The target is a DUF1376 domain-containing protein from Acinetobacter.

Target sequence: MKDISPLIVPPLVPNLVVPPLVPPKCDLTSFHFLAIEVNNFLSSLEWISFNYVEKVAFFNLLLKSWHQIPCSSLPNDDVLLKHFSGVGQKWGKIKENVLSGWVLASDGRYYHPYVAKRALEAWLIKLNASLDANKGNEKRWNVSIDSSELLADLEEALQCLKILNPTSKTLESHVLKAIVRANKHIDNYVNLSRGDPNINKHNQTKKILNKKEDINASWERNDLTSQILESKRKN

Starting nanobody, numbered sequentially along the chain: EVQLVESGGGLVQPGRSLTLSCAASGSMLYAAIVGWYRQAPGKQRELVAAIALPIIEYADSVKGRFTISRDNAKNSIYLQMNSLRPEDTALYYCARQNTVNPDKTYWGQGTQVTVSS

Every structure described here, and the effect of every sequence change, is a computed prediction rather than a measurement.

## Step 1: V100T + P102E

With V100T + P102E in CDR3, predicted binding is reduced relative to the starting design, our first parent. There, V100 rests against target L99, while P102 has no steady partner. The variant cannot be placed on the target with confidence. Threonine keeps valine's shape but trades a methyl for a hydroxyl, which may sit poorly against leucine, though losing the proline could also loosen the loop.

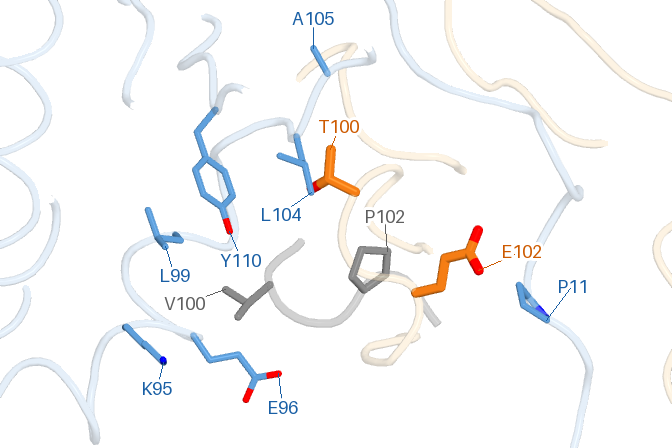
V100T + P102E laid onto the parent's pose near target E96, L99 and L104, with old side chains gray, new ones orange and target residues blue. Dashes in these pictures mark polar contacts in a single prediction; the description keeps to bonds found in a majority of the models.

## Step 2: I33Q + T99P

Combining I33Q in CDR1 with T99P in CDR3 reduces predicted binding. In the parent, I33 lies against target L12 and L16, and T99 hydrogen bonds to the backbone of target W102. Glutamine would bring an amide between leucines, and proline has no hydroxyl to offer. Either could be costly, but the variant has no reliable pose to inspect.

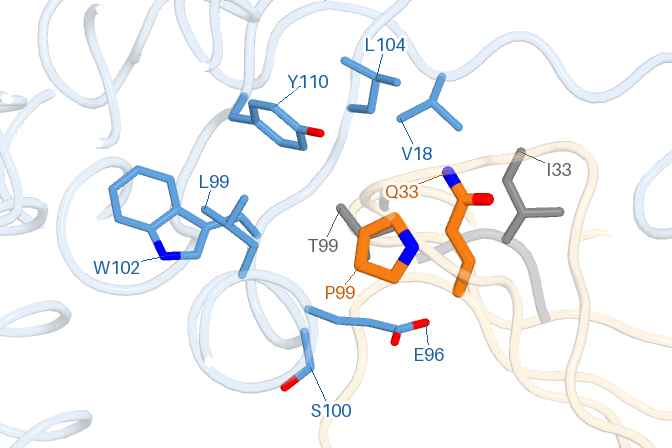
I33Q + T99P, with target V18, L99, S100 and W102.

## Step 3: Y106P

Y106P, at the end of CDR3, lowers predicted binding. The tyrosine has no consistent target contact and the variant's placement is uncertain, so contacts do not explain this. Proline removes a backbone NH and restricts the chain, which might disturb the base of the loop.

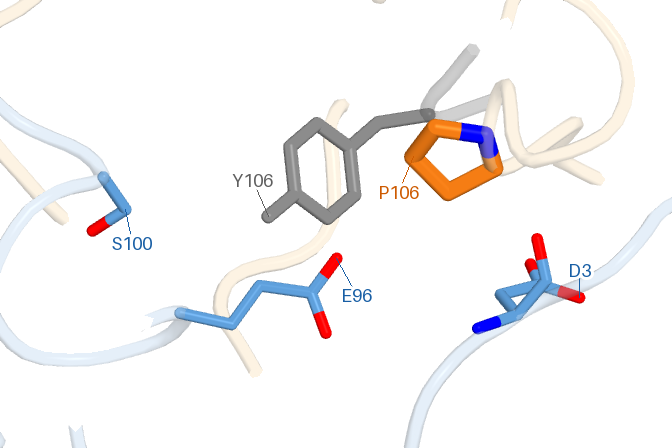
Y106P laid onto the parent's pose, with target D3, E96 and S100.

## Step 4: G26R + I33F

For the CDR1 pair G26R + I33F, predicted binding is reduced. G26 only grazes target L45 and S49 in the parent, whereas I33 contacts target L12 and L16. Both substitutions add bulk, and arginine adds charge. Crowding is plausible, but no dependable pose emerges and neither change is tested alone.

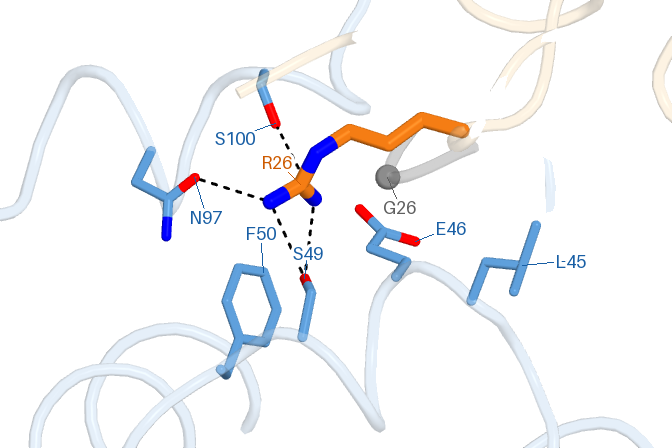
G26R, with target L45, E46, S49 and N97.

## Step 5: A31P + A52P

A31P in CDR1 comes with A52P in CDR2, and predicted binding is greatly reduced. The parent's A31 brushes target V103 and P113, and A52 sits against target L16. The variant finds no convincing pose. Prolines could distort either loop, although the damage cannot be divided between them.

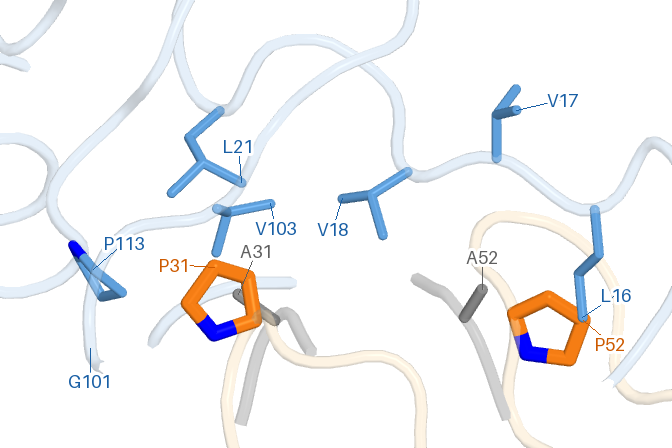
A31P + A52P laid onto the parent's pose, with target L16, V103 and P113.

## Step 6: A52V

On its own, A52V in CDR2 reduces predicted binding. Alanine meets target L16 with just a methyl group, and where valine would sit is unresolved. Since both are hydrophobic, the likeliest reading is that this position has little room for a branched side chain.

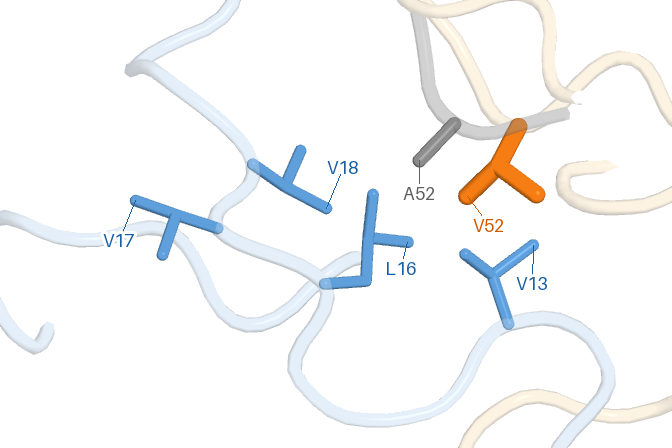
A52V, with target V13, L16, V17 and V18.

## Step 7: A31R

After A31R in CDR1, predicted binding is sharply reduced. A long, charged side chain replaces a methyl that lightly touches target V103 and P113, and the complex is no longer well defined. Together with step 5, this suggests that a small residue with an ordinary backbone suits this nonpolar spot.

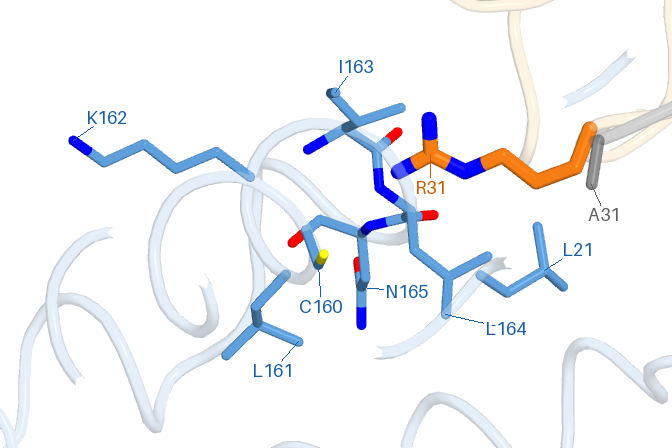
A31R laid onto the parent's pose, with target L21, K162, I163 and L164.

## Step 8: T99L

T99L in CDR3 leaves predicted binding reduced, so the starting design remains the parent. T99 hydrogen bonds to the backbone of target W102, while the leucine variant has no trustworthy placement. Leucine and the proline of step 2 both lack threonine's hydroxyl, consistent with a preference for a small polar group beside the target's main chain.

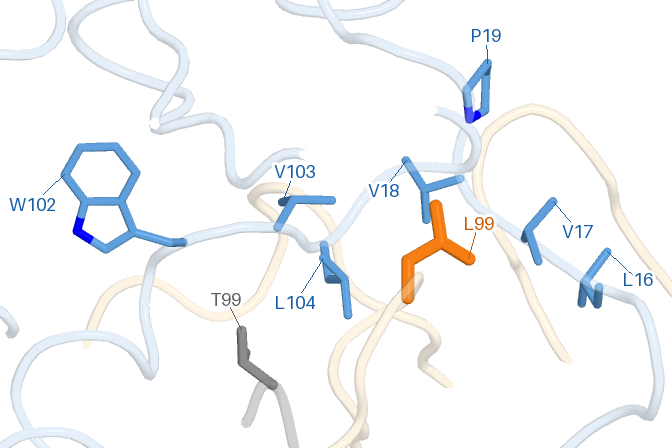
T99L laid onto the parent's pose, with target V18, W102, V103 and L104.

## Step 9: M28T

With M28T in CDR1, predicted binding is greatly improved. Methionine has no stable contact, but threonine settles against target E46. The pose also shifts: binder S27 hydrogen bonds to target S100, Y30 bonds to the backbone of target L164, and T99 packs against target S100. The shorter, more polar side chain may let the nanobody seat better, spreading the benefit beyond one contact. This variant becomes the parent.

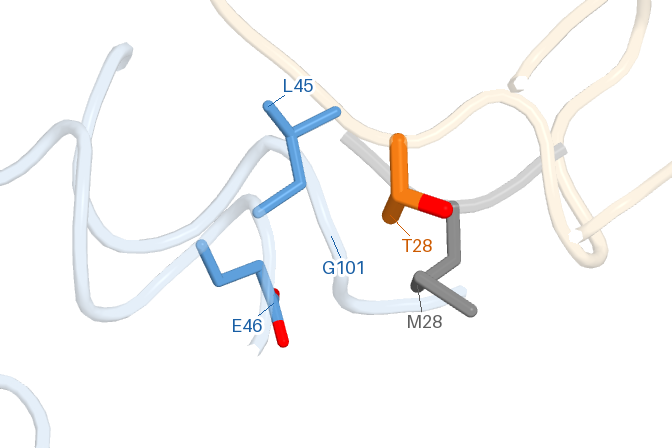
M28T, with target L45, E46 and G101.

## Step 10: N98S

N98S in CDR3 leaves predicted binding essentially unchanged. Serine preserves asparagine's hydrogen bond to target E96, so either donor seems to serve the carboxylate. The pose moves, with gains including a bond from binder Y106 to target E96, and losses including Y30's bond to target L164 and A52's contact with target L16. These apparently balance, and the parent keeps N98.

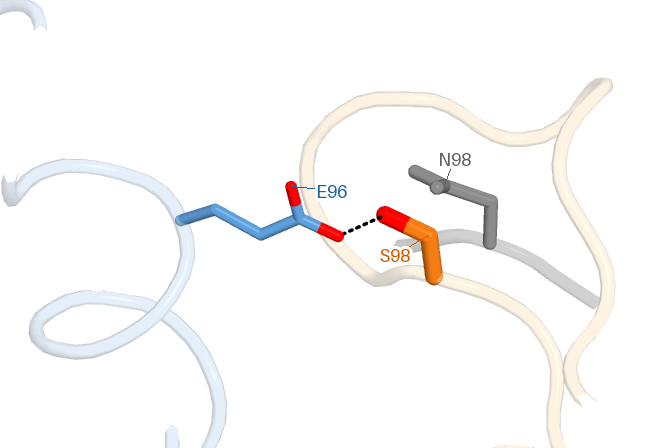
N98S, with target E96.

## Step 11: S27V + T105Y

Pairing S27V in CDR1 with T105Y in CDR3 gives about the same predicted binding. Valine replaces the hydrogen bond to target S100 with a packing contact. Tyrosine reaches target L12, where threonine only skims target P11, and binder K104 loses its salt bridge to target E96. Added packing may offset the lost polar contacts. Neither substitution is retained.

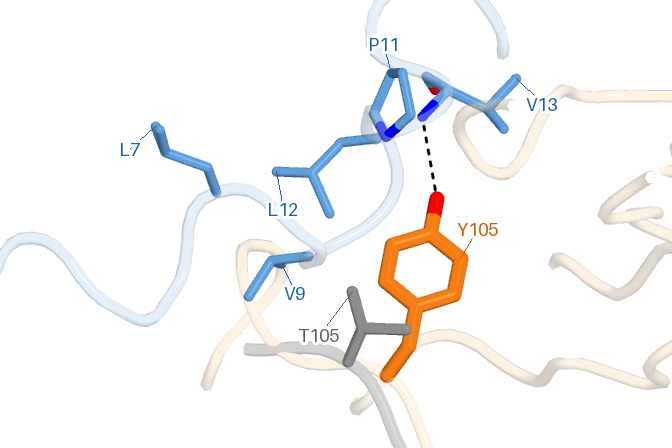
T105Y, with target P11, L12 and V13.

## Step 12: E57D + P102S

E57D in CDR2 together with P102S in CDR3 strongly reduces predicted binding. E57 lies along target L16, whereas aspartate, one methylene shorter, only grazes target V13. Position 102 makes glancing contacts before and after. As the pose shifts, binder R96 loses its bond to the backbone of target S100, and L53 moves from target I163 to P113. Shorter reach at 57 or a more flexible CDR3 could be responsible.

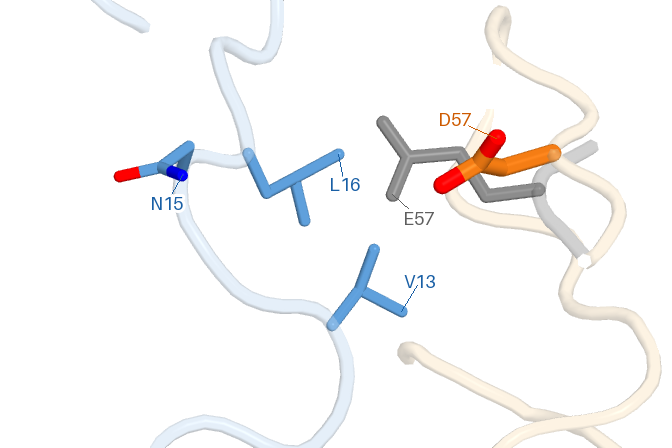
E57D, with target V13, N15 and L16.

## Step 13: G26L + T105L

When G26L in CDR1 joins T105L in CDR3, predicted binding is improved. Both positions make only faint contacts in the parent. Now the backbone of L26 hydrogen bonds to target S49, and L105 nestles against target L12 and V13, a natural match for an aliphatic side chain. Binder I33 and A50 gain contact with target P14, and E57 bonds to the backbone of target N15. These gains appear to outweigh losses that include the salt bridge from K104 to target E96. Neither leucine can be credited alone, and both pass into the new parent.

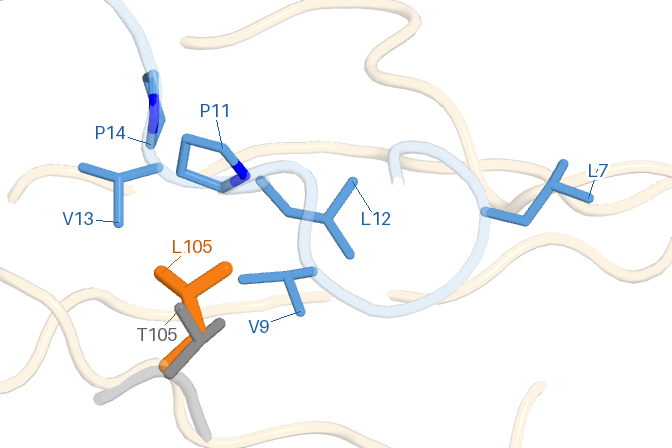
T105L, with target P11, L12, V13 and P14.

## Step 14: N98S

N98S returns on this parent, and predicted binding is again about unchanged. The hydrogen bond to target E96 survives and binder Y106 adds another, while I33 loses contact with target V18 and T99 with target S100. Serine thus looks comparable to asparagine in two backgrounds. N98 stays.

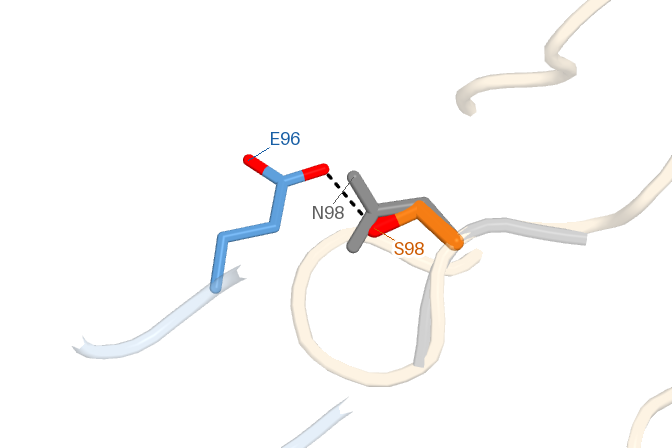
N98S, shown with target E96.

## Step 15: S27F + I33Y

S27F + I33Y puts two aromatic rings into CDR1, and predicted binding is greatly reduced. F27 gives up serine's hydrogen bond and merely brushes target L45 and S100. Y33 keeps target L16 but loses isoleucine's contacts with target P14 and V18. Binder A50 also parts from target P14, and E57 loses its bond to target N15. As in step 4, a ring at 33 may fit poorly, but both tests include a second substitution.

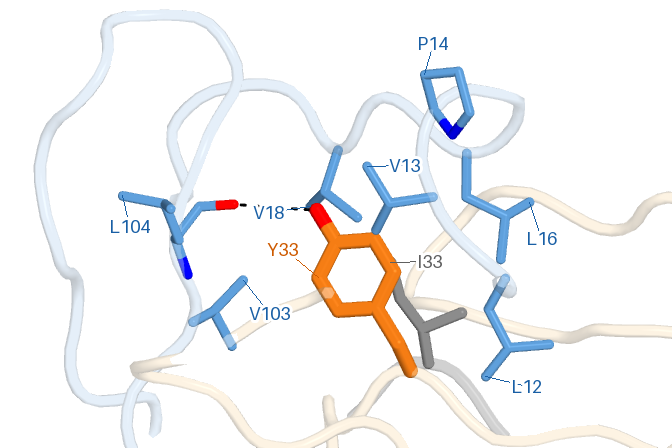
I33Y, with target P14, L16 and V18.

## Step 16: P54S

P54S in CDR2 improves predicted binding. Proline simply packs against target I163. Serine keeps that contact and hydrogen bonds to the backbone of target K162 and I163, including a main-chain to main-chain bond with I163. Replacing proline supplies both a hydroxyl and a backbone NH, which probably explains the gain. Nearby, binder L53 picks up target L21 and I55 picks up target V18, while losses elsewhere include S27's bond to target S100. P54S is carried forward.

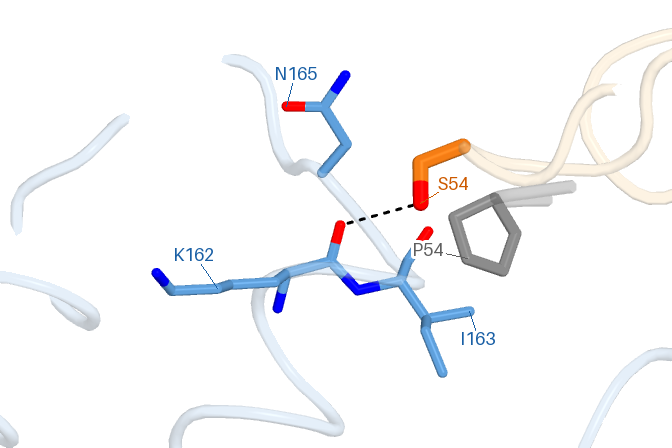
P54S, with target K162, I163 and N165.

## Step 17: Y106R

With Y106R in CDR3, predicted binding is effectively unchanged. Tyrosine only just reaches target E96, and arginine finds no lasting partner despite its complementary charge. Binder N75 gains contact with target L45, while R45 loses target L12 and I55 loses target P19. Compared with step 3, this suggests the backbone at 106 matters more than its side chain. The parent stands.

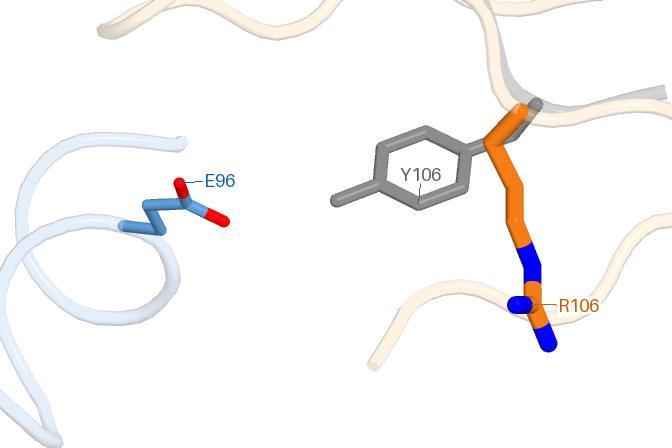
Y106R, with target E96.

## The final design

The best design overall carries G26L + M28T + P54S + T105L. Its predicted binding is greatly improved over the start, and its interface is modelled with confidence.

Final sequence: EVQLVESGGGLVQPGRSLTLSCAASLSTLYAAIVGWYRQAPGKQRELVAAIALSIIEYADSVKGRFTISRDNAKNSIYLQMNSLRPEDTALYYCARQNTVNPDKLYWGQGTQVTVSS

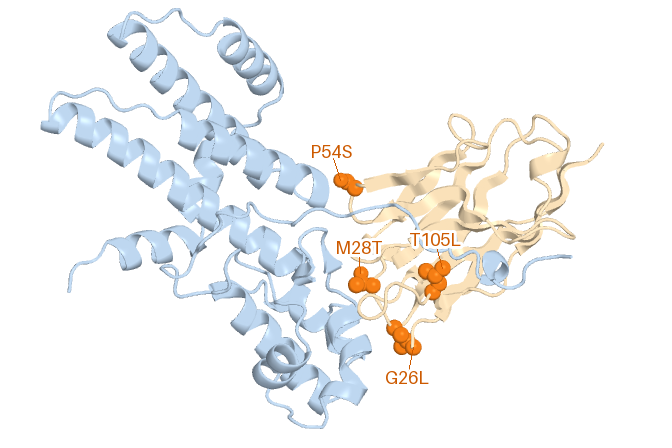
The final complex, with the target pale blue, the binder pale orange and side chains that differ from the start as orange spheres.

## What this target wants

Along the target's L12 to L21 loop, the predictions favor a largely hydrophobic surface of modest bulk. Binder Y37, R45, L105 and W107 gather around target L12; I33, L47 and A50 meet target P14; and A52 and I55 cover target L16. Alanine is preferred to valine at 52. Paired substitutions also point, less firmly, to isoleucine at 33, leucine at 105 and glutamate at 57, which reaches the backbone of target N15 and L16.

Elsewhere, the predictions favor small polar side chains: threonine at 28 against target E46, serine at 54 for the backbone of target K162 and I163, threonine at 99 for the backbone of target S100, and asparagine or serine at 98 for target E96. Binder Y30 and A31 cover target P113, and V100 rests on target L99.

The predictions argue against arginine at binder position 31 and leucine at 99, and against proline at 54 or 106. Variants with proline at 31, 52 or 99, or with an aromatic or amide side chain at 33, also fare poorly, though always alongside another change. Overall, this target is predicted to prefer close-fitting aliphatic packing on its hydrophobic loop and short hydrogen-bonding groups where its backbone is exposed.